Minibinder variants against a putative nickel-responsive regulator

The starting design is a 69-residue helical minibinder that lays helices 1 and 3 across a β-sheet of its target, a putative nickel-responsive regulator from Acetobacteraceae. All structures and binding effects described here are computed, not measured.

Target sequence: MSGKEQISRVSISLSPSILHELDAMVAAKGYASRSQAIQNILHQELMACRQESGDELMAGVIVLFYNNAATNLQQKLAELQYENLAEVISSLHVNLVRRQTLEVLLVQGKVKKLQEIADQFVTLSGVISGRLHLIASLIPPVHEKGRELTLDMEAS

Starting binder: SKEAFERFVREVQLFIVKDIAEILGVDTPENIAEAYNEFSAKHPVTISALKGFAEDVVEFAERKKREQQ

A model of the two together, with the target as the first chain:
């Protein structure tokens, strides 16, 4: 993405009220500039548009919260991850007090499939919560969707 | 890149806050912002620090739940 064609310049006319709200957002969220804020907003909206078109590969996490004491739950979780090997890249286990576990599954694939996977996890006995969260910082540029991304848990 | 990794960890932190607060019924925007700002500043931006982060968020959410009673 960088190097050859990093930035295109555009001019935008905004109503005074929209500009005021944008400046408030820049200050509240710590953006370095109006341009950075606008780019982030557009990226998020274009991500949503890609979801609506139906066939885009997306990346994200499924955050599971479950009771460790539930019988055979770890084996069932592993089986579901293996059944969805194409989408479930890796997982992180965080053991909490009171015999509960937070598990973060790094996933990629079509959004409908990722949601189906999250729904399958939530139906397992002992799972308290399971939510799919799409991560904008992991979504590739629009023109590069024809190739599978390799996600690095530590660096990407 | 290091920046992409840090954004990933910060996004996961926010999702942890939102999900735990929702489970305990204290998921107001104010509570979510308070927990995220406090605990993201307290913990290193690493995978291993997510355990301590999540533990702090659970304790925070349980305290907020008691304050509702």
């Amino acid at each position: 993405m960088s190097g050859k064609e990093q930035i295109s310049r555009v001019s935008i006319s905004l109503s005074p009220s929209i500009l005021h709200e944008l400046d408030a957002m820049v200050a509240a969220k710590g953006y370095a500039s109006r341009s950075q804020a606008i780019q982030n907003i557009l990226h998020q909206e274009l991500m949503a548009c890609r979801q609506e078109s139906g066939d885009e590969l997306m990346a994200g996490v499924i955050v599971l919260f479950y009771n460790n004491a539930a019988t055979n739950l770890q084996q069932k979780l592993a089986e579901l991850q293996y059944e969805n090997l194409a989408e479930v890249i890796s997982s992180l286990h965080v053991n909490l007090v009171r015999r509960q576990t937070l598990e973060v599954l790094l996933v990629q694939g079509k959004v409908k499939k990722l949601q189906e996977i999250a729904d399958q996890f939530v139906t397992l006995s002992g799972v308290i919560s399971g939510r799919l969260h799409l991560i904008a910082s992991l979504i590739p540029p629009v023109h590069e969707k024809g190739r599978e991304l390799t996600l690095d848990m530590e660096a990407s | 890149s290091k920046e992409a990794f840090e954004r990933f960890v910060r996004e996961v932190q926010l999702f942890i806050v939102k999900d735990i607060a929702e489970i305990l019924g204290v998921d107001t925007p104010e509570n979510i912002a308070e927990a995220y700002n406090e605990f993201s500043a307290k913990h290193p931006v690493t995978i291993s620090a997510l355990k301590g982060f999540a533990e702090d968020v659970v304790e925070f959410a349980e305290r907020k739940k008691r304050e509702q009673q």

On binder helix 1, Phe8, Phe15, Ile16 and Ile23 cover a largely hydrophobic surface that includes target Val61, Phe65, Leu102 and Ile135. Binder Asp19 hydrogen-bonds to target His133, and binder Glu22 forms a salt bridge with target Arg131. From helix 3, Ile47, Leu50, Lys51 and Val58 lie along target Leu92, Val94 and Leu96, while binder Glu62 pairs with target Arg98. Every mutation is in the binder and is made on the current lead, initially this design.

Round 1. Phe5Arg replaces a helix 1 residue that has no stable target contact. The mutation is predicted to be strongly deleterious and is dropped. The variant cannot be placed reliably on the target; perhaps a charge here disturbs packing that supports the binding face.

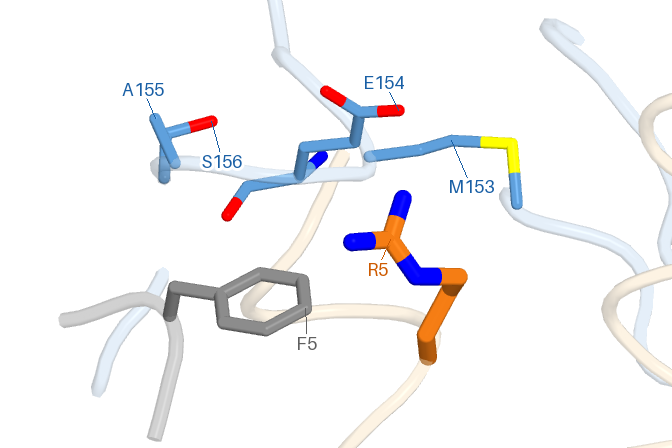
Phe5Arg overlaid on the earlier pose near target Met153 to Ser156, with the old side chain gray, the new one orange and target residues blue. In every panel, a dashed line is a polar contact in that particular model; the description keeps to bonds found in a majority of the models.

Round 2. Val58Ile enlarges a helix 3 side chain resting on target Leu96. The predicted effect is neutral, so valine stays. Isoleucine meets the same leucine, and its extra carbon apparently adds little.

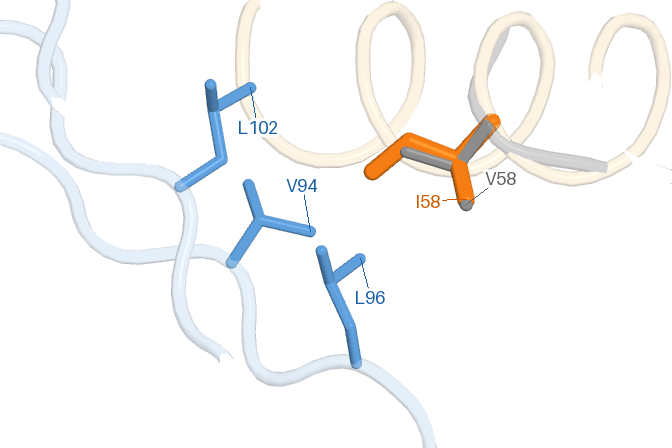
Val58Ile with target Val94, Leu96 and Leu102.

Round 3. Ala4Val alters a helix 1 position with no persistent partner on the target. The variant is inferior by the score and is set aside. Val4 finds no partner either, but the binder shifts and its Lys51 loses target Val94, suggesting an indirect cost.

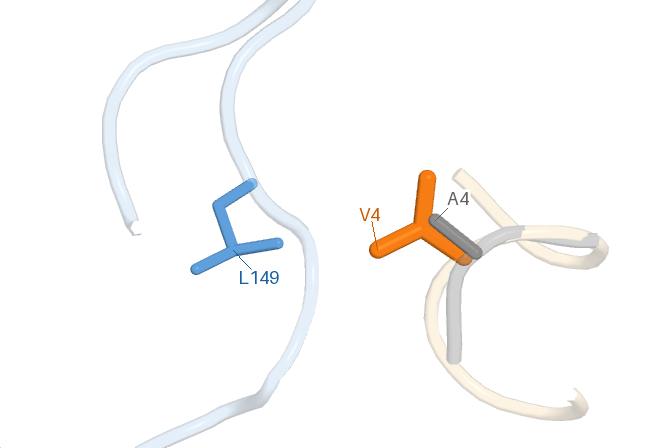
Ala4Val near target Leu149.

Round 4. Ile20Val shortens a helix 1 residue that does not consistently touch the target. This is predicted to be strongly beneficial, and the variant becomes the current lead. In a shifted pose, Val20 meets target Phe65 and Leu102. Binder Phe8, Val12 and Glu55 gain target Ala59, Leu106 and Val94, respectively, while binder Lys51 leaves Val94. The benefit probably reflects this broader reseating.

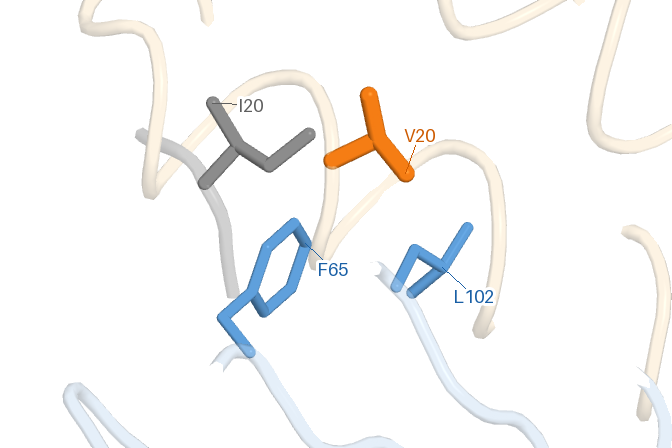
Ile20Val with target Phe65 and Leu102.

Round 5. Glu22Tyr replaces the salt-bridge partner of target Arg131, and Val58Met changes the residue against target Leu96. By the score, the pair is far inferior, and neither is kept. Tyr22 lies against Arg131 without pairing its charge, Met58 reaches target Phe65, and a shift costs binder Phe8 and Val12 some packing. Either mutation could be responsible.

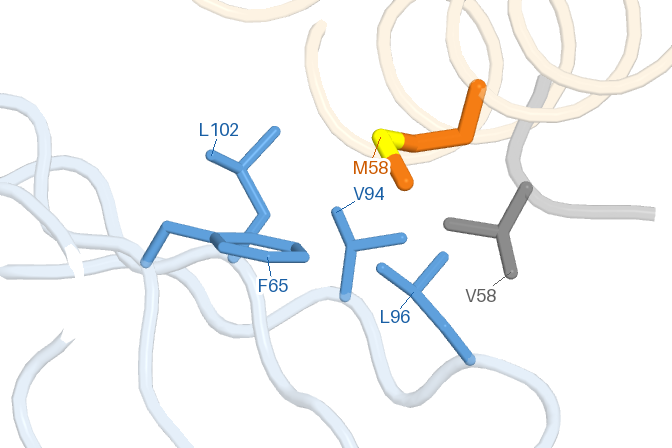
Val58Met with target Phe65, Val94, Leu96 and Leu102.

Round 6. Phe8Trp enlarges the helix 1 ring that sits on target Ala59, Gly60, Ile135 and Leu149. A strongly deleterious effect is predicted, so Phe8 remains. Tryptophan contacts target Leu106, Ile135 and Leu138, while the binder moves, its Val12 losing target Leu106 and its Val20 losing target Phe65. The indole seems too bulky for the phenyl ring's seat.

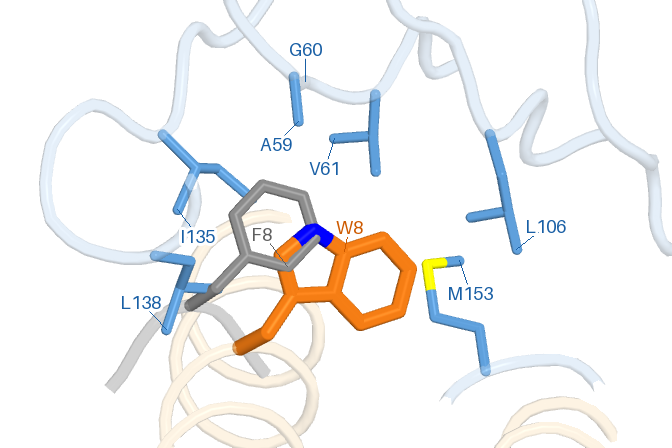
Phe8Trp among target Ala59, Gly60, Leu106, Ile135 and Leu138.

Round 7. Ile47Lys and Glu62Asp both fall on helix 3, where Ile47 touches target Leu106 and Met153, and Glu62 only grazes target Leu96 and Val97. Together they are predicted to be neutral and are not retained. Lys47 still meets Leu106, plausibly through its aliphatic stem, Asp62 has no lasting contact, and binder Phe15 gains target Val61.

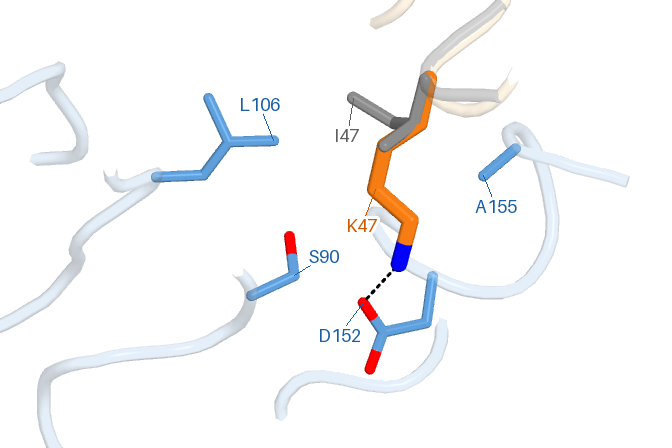
Ile47Lys with target Ser90, Leu106, Asp152 and Ala155.

Round 8. Ile23Phe changes a helix 1 residue touching target Phe65, while Glu38Arg reverses a charge on helix 2, outside the interface. The variant is superior by the score and becomes the current lead, carrying both mutations. Phe23 spans target Phe65, Leu96, Gln100 and Ile128, and binder Asp19 now also meets Phe65. Arg38 stays off the target, so fuller packing by the ring is the likelier cause, although this round does not separate the two.

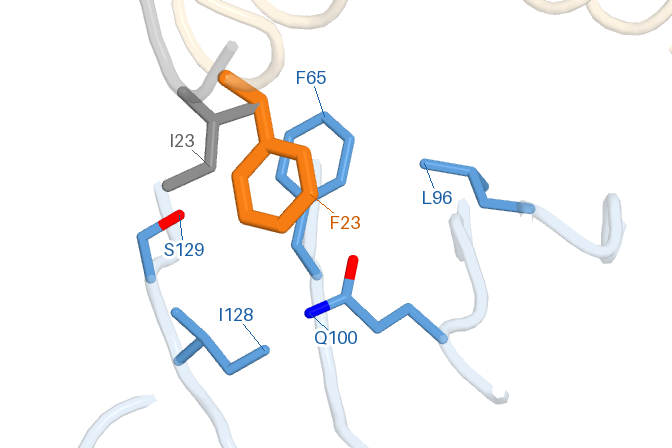
Ile23Phe with target Phe65, Leu96, Gln100 and Ile128.

Round 9. Ile47His replaces a contact with target Leu106, and Glu62Leu replaces a glutamate that now touches target Val97 and hydrogen-bonds to its backbone. The prediction is neutral, leaving the current lead in place. His47 keeps Leu106 and hydrogen-bonds to target Ser90, whereas Leu62 touches Val97 without the backbone bond. Gains and losses may cancel, even with added packing by binder Phe5, Phe8 and Leu24.

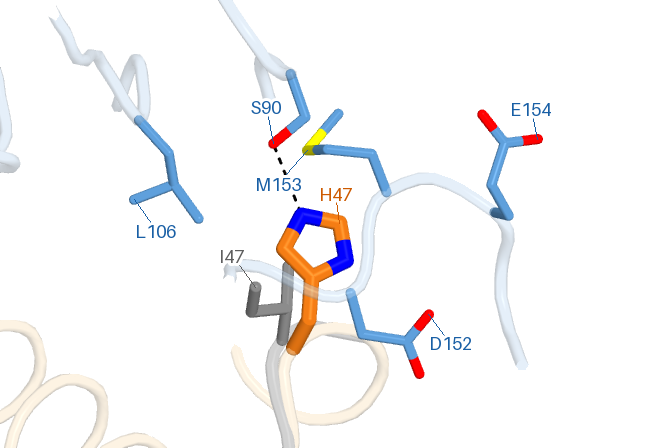
Ile47His with target Ser90, Leu106 and Met153.

Round 10. Ser1Arg changes the binder's N-terminal residue, which is free of the target, and Phe23Ile removes the ring lying against target Phe65, Leu96, Gln100 and Ile128. The combination is predicted to be deleterious and is discarded. Arg1 engages nothing, Ile23 retains only Phe65, and binder Asp19 loses its contact with that ring. Since Arg38 is still present, this supports position 23 as the source of the gain in round 8.

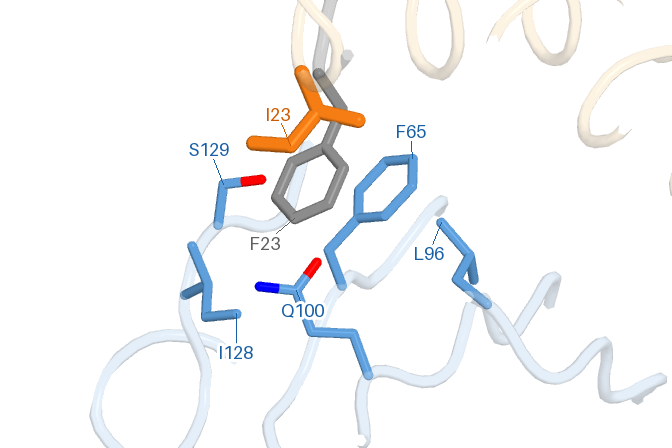
Phe23Ile with target Phe65, Leu96, Gln100 and Ile128.

Round 11. Gly52Ala adds a methyl group at a helix 3 site without a regular target contact. The variant is level with the current lead by the score and is not adopted. Alanine generally favors helices, but it makes no new contact here.

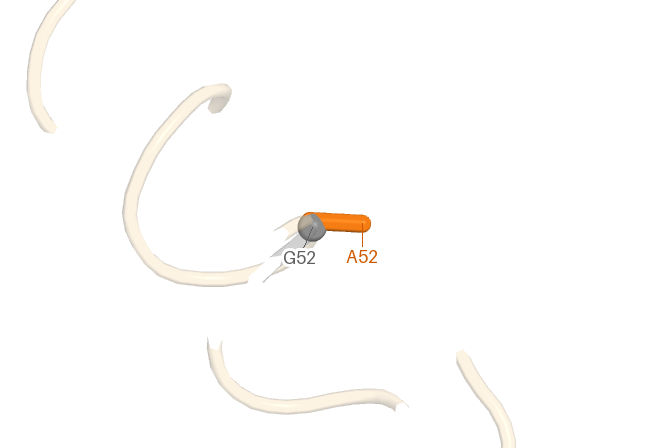
Gly52Ala, with no target residue near enough to draw.

Round 12. Ala4Glu and Glu6Asp alter early helix 1, where neither residue holds on to the target. Their joint effect is predicted to be neutral, and the current lead stands. Both new acids also remain unengaged, which may explain the tolerance.

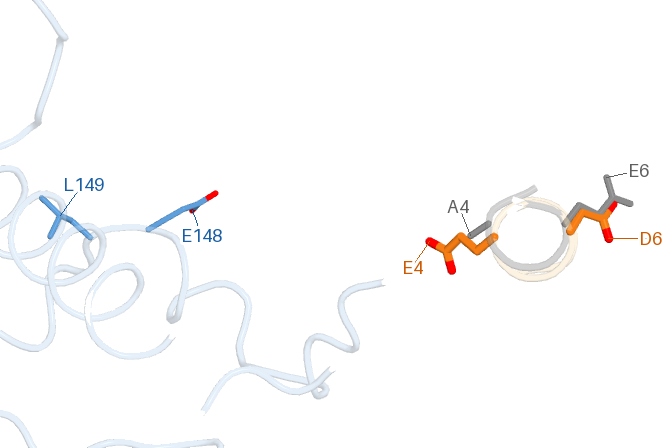
Ala4Glu and Glu6Asp with target Glu148 and Leu149.

Round 13. Glu22Asn removes the helix 1 charge paired with target Arg131. The mutation is predicted to be neutral, and glutamate stays. Asn22 has no stable partner, and binder Lys51 loses target Leu92. The salt bridge appears dispensable, possibly because binder Asp19 also pairs with Arg131.

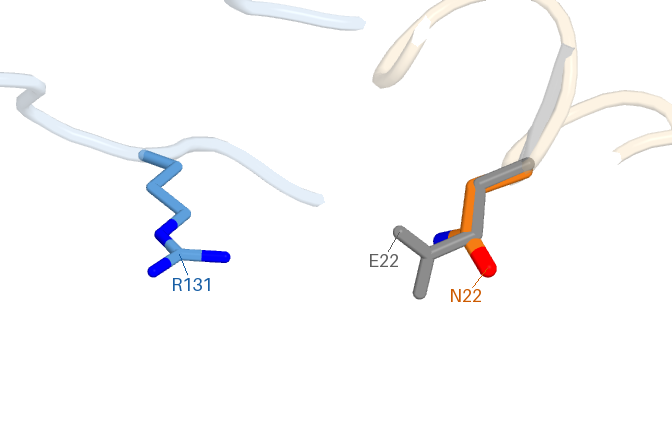
Glu22Asn with target Arg131.

Round 14. Asp19Tyr replaces the helix 1 acid that pairs with target Arg131, hydrogen-bonds to His133 and touches Val63 and Phe65. The result is inferior by the score, so Asp19 is kept. Tyrosine retains the packing and hydrogen-bonds to target Ser129 and the Gly130 backbone, but gives up the salt bridge and the His133 bond. Binder Phe15 changes partners, and binder Phe23 loses target Leu96. A compact carboxylate seems better matched to this arginine and histidine.

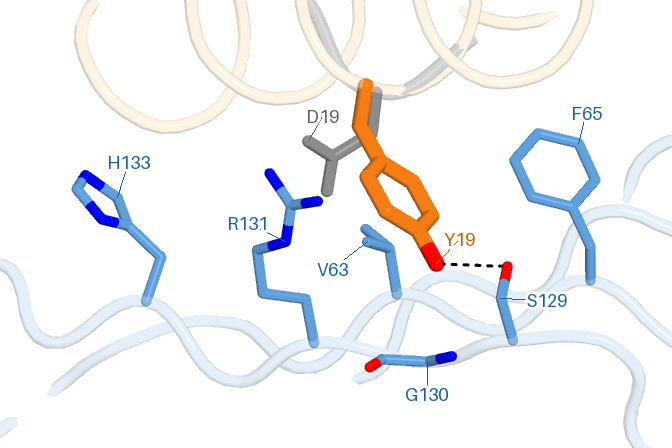
Asp19Tyr with target Phe65, Ser129, Gly130, Arg131 and His133.

Round 15. Ser48His enlarges a helix 3 residue that lacks a consistent target contact. A neutral effect is predicted, and serine remains. Histidine likewise finds no partner, suggesting that this site contributes little.

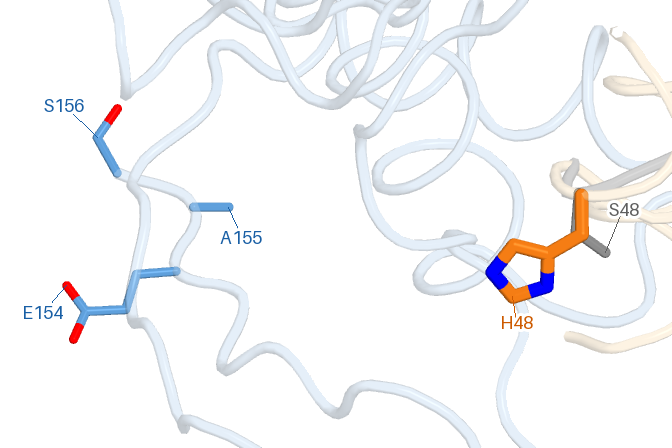
Ser48His near target Glu154, Ala155 and Ser156.

Round 16. Phe15His changes the ring on target His133 and Ile135, and Phe23Tyr changes the one on target Phe65, Leu96, Gln100 and Ile128. The pair is predicted to be neutral and is not carried forward. Both rings keep their partners, with His15 adding a hydrogen bond to His133 and Tyr23 one to Gln100. These bonds may only repay the cost of taking polar groups out of water.

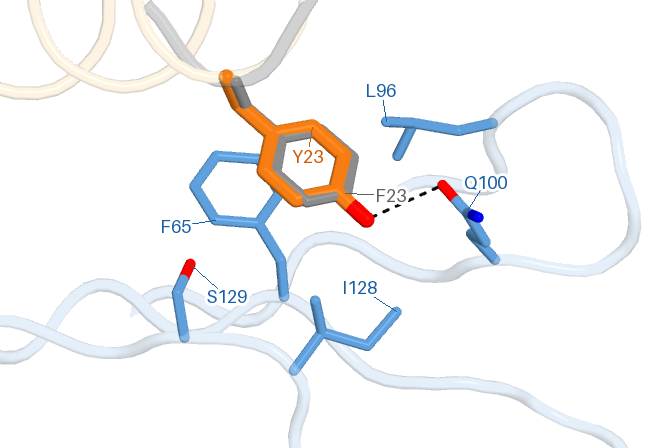
Phe23Tyr with target Phe65, Leu96, Gln100 and Ile128.

Round 17. Val20Ile restores isoleucine where valine touches target Phe65 and Leu102, and Glu62Tyr replaces the glutamate bonded to the target Val97 backbone. The variant is comparable by the score, and the current lead is unchanged. Both new residues preserve those interactions, though binder Phe23 loses target Leu96 and binder Val58 loses target Val94. The contacts do not explain the contrast with round 4; valine may matter less in this background, or Tyr62 may compensate.

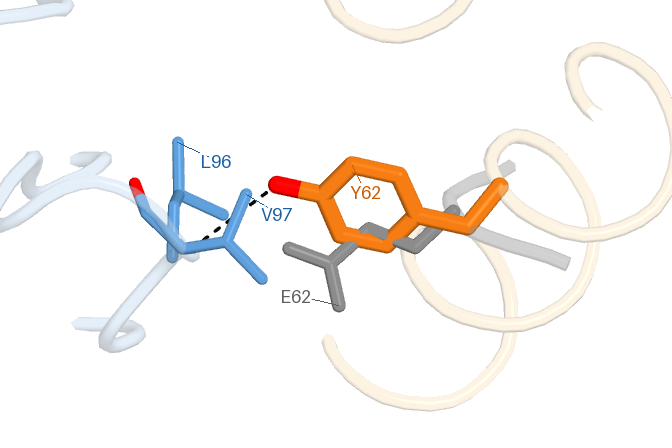
Glu62Tyr with target Leu96 and Val97.

The best design overall is the round 8 variant, carrying Ile20Val, Ile23Phe and Glu38Arg. It is far superior to the start by the score, and its interface is predicted with confidence.

Final binder: SKEAFERFVREVQLFIVKDVAEFLGVDTPENIAEAYNRFSAKHPVTISALKGFAEDVVEFAERKKREQQ

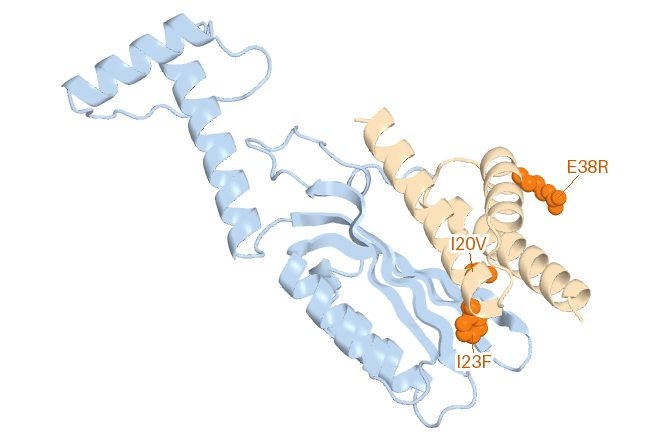
The final complex, with the target pale blue, the binder pale orange and the side chains that differ from the start as orange spheres.

The predictions favor a binder whose helix 1 fits closely against the hydrophobic sheet. That means phenylalanine at position 8 over target Ala59, Gly60 and Ile135, a branched aliphatic residue at 20 against target Phe65 and Leu102, with valine best supported, and an aromatic ring at 23 reaching target Leu96 and Ile128. Binder Asp19 supplies the preferred polar match to target Arg131 and His133, beside a ring at position 15, whereas the charge at 22 is optional. Helix 3 adds packing along target Leu92 to Val97 and on Leu106, and tolerates several substitutions at 47 and 62, as well as isoleucine at 58. The predictions disfavor arginine at 5, valine at 4, tryptophan at 8, tyrosine at 19, and Tyr22 combined with Met58.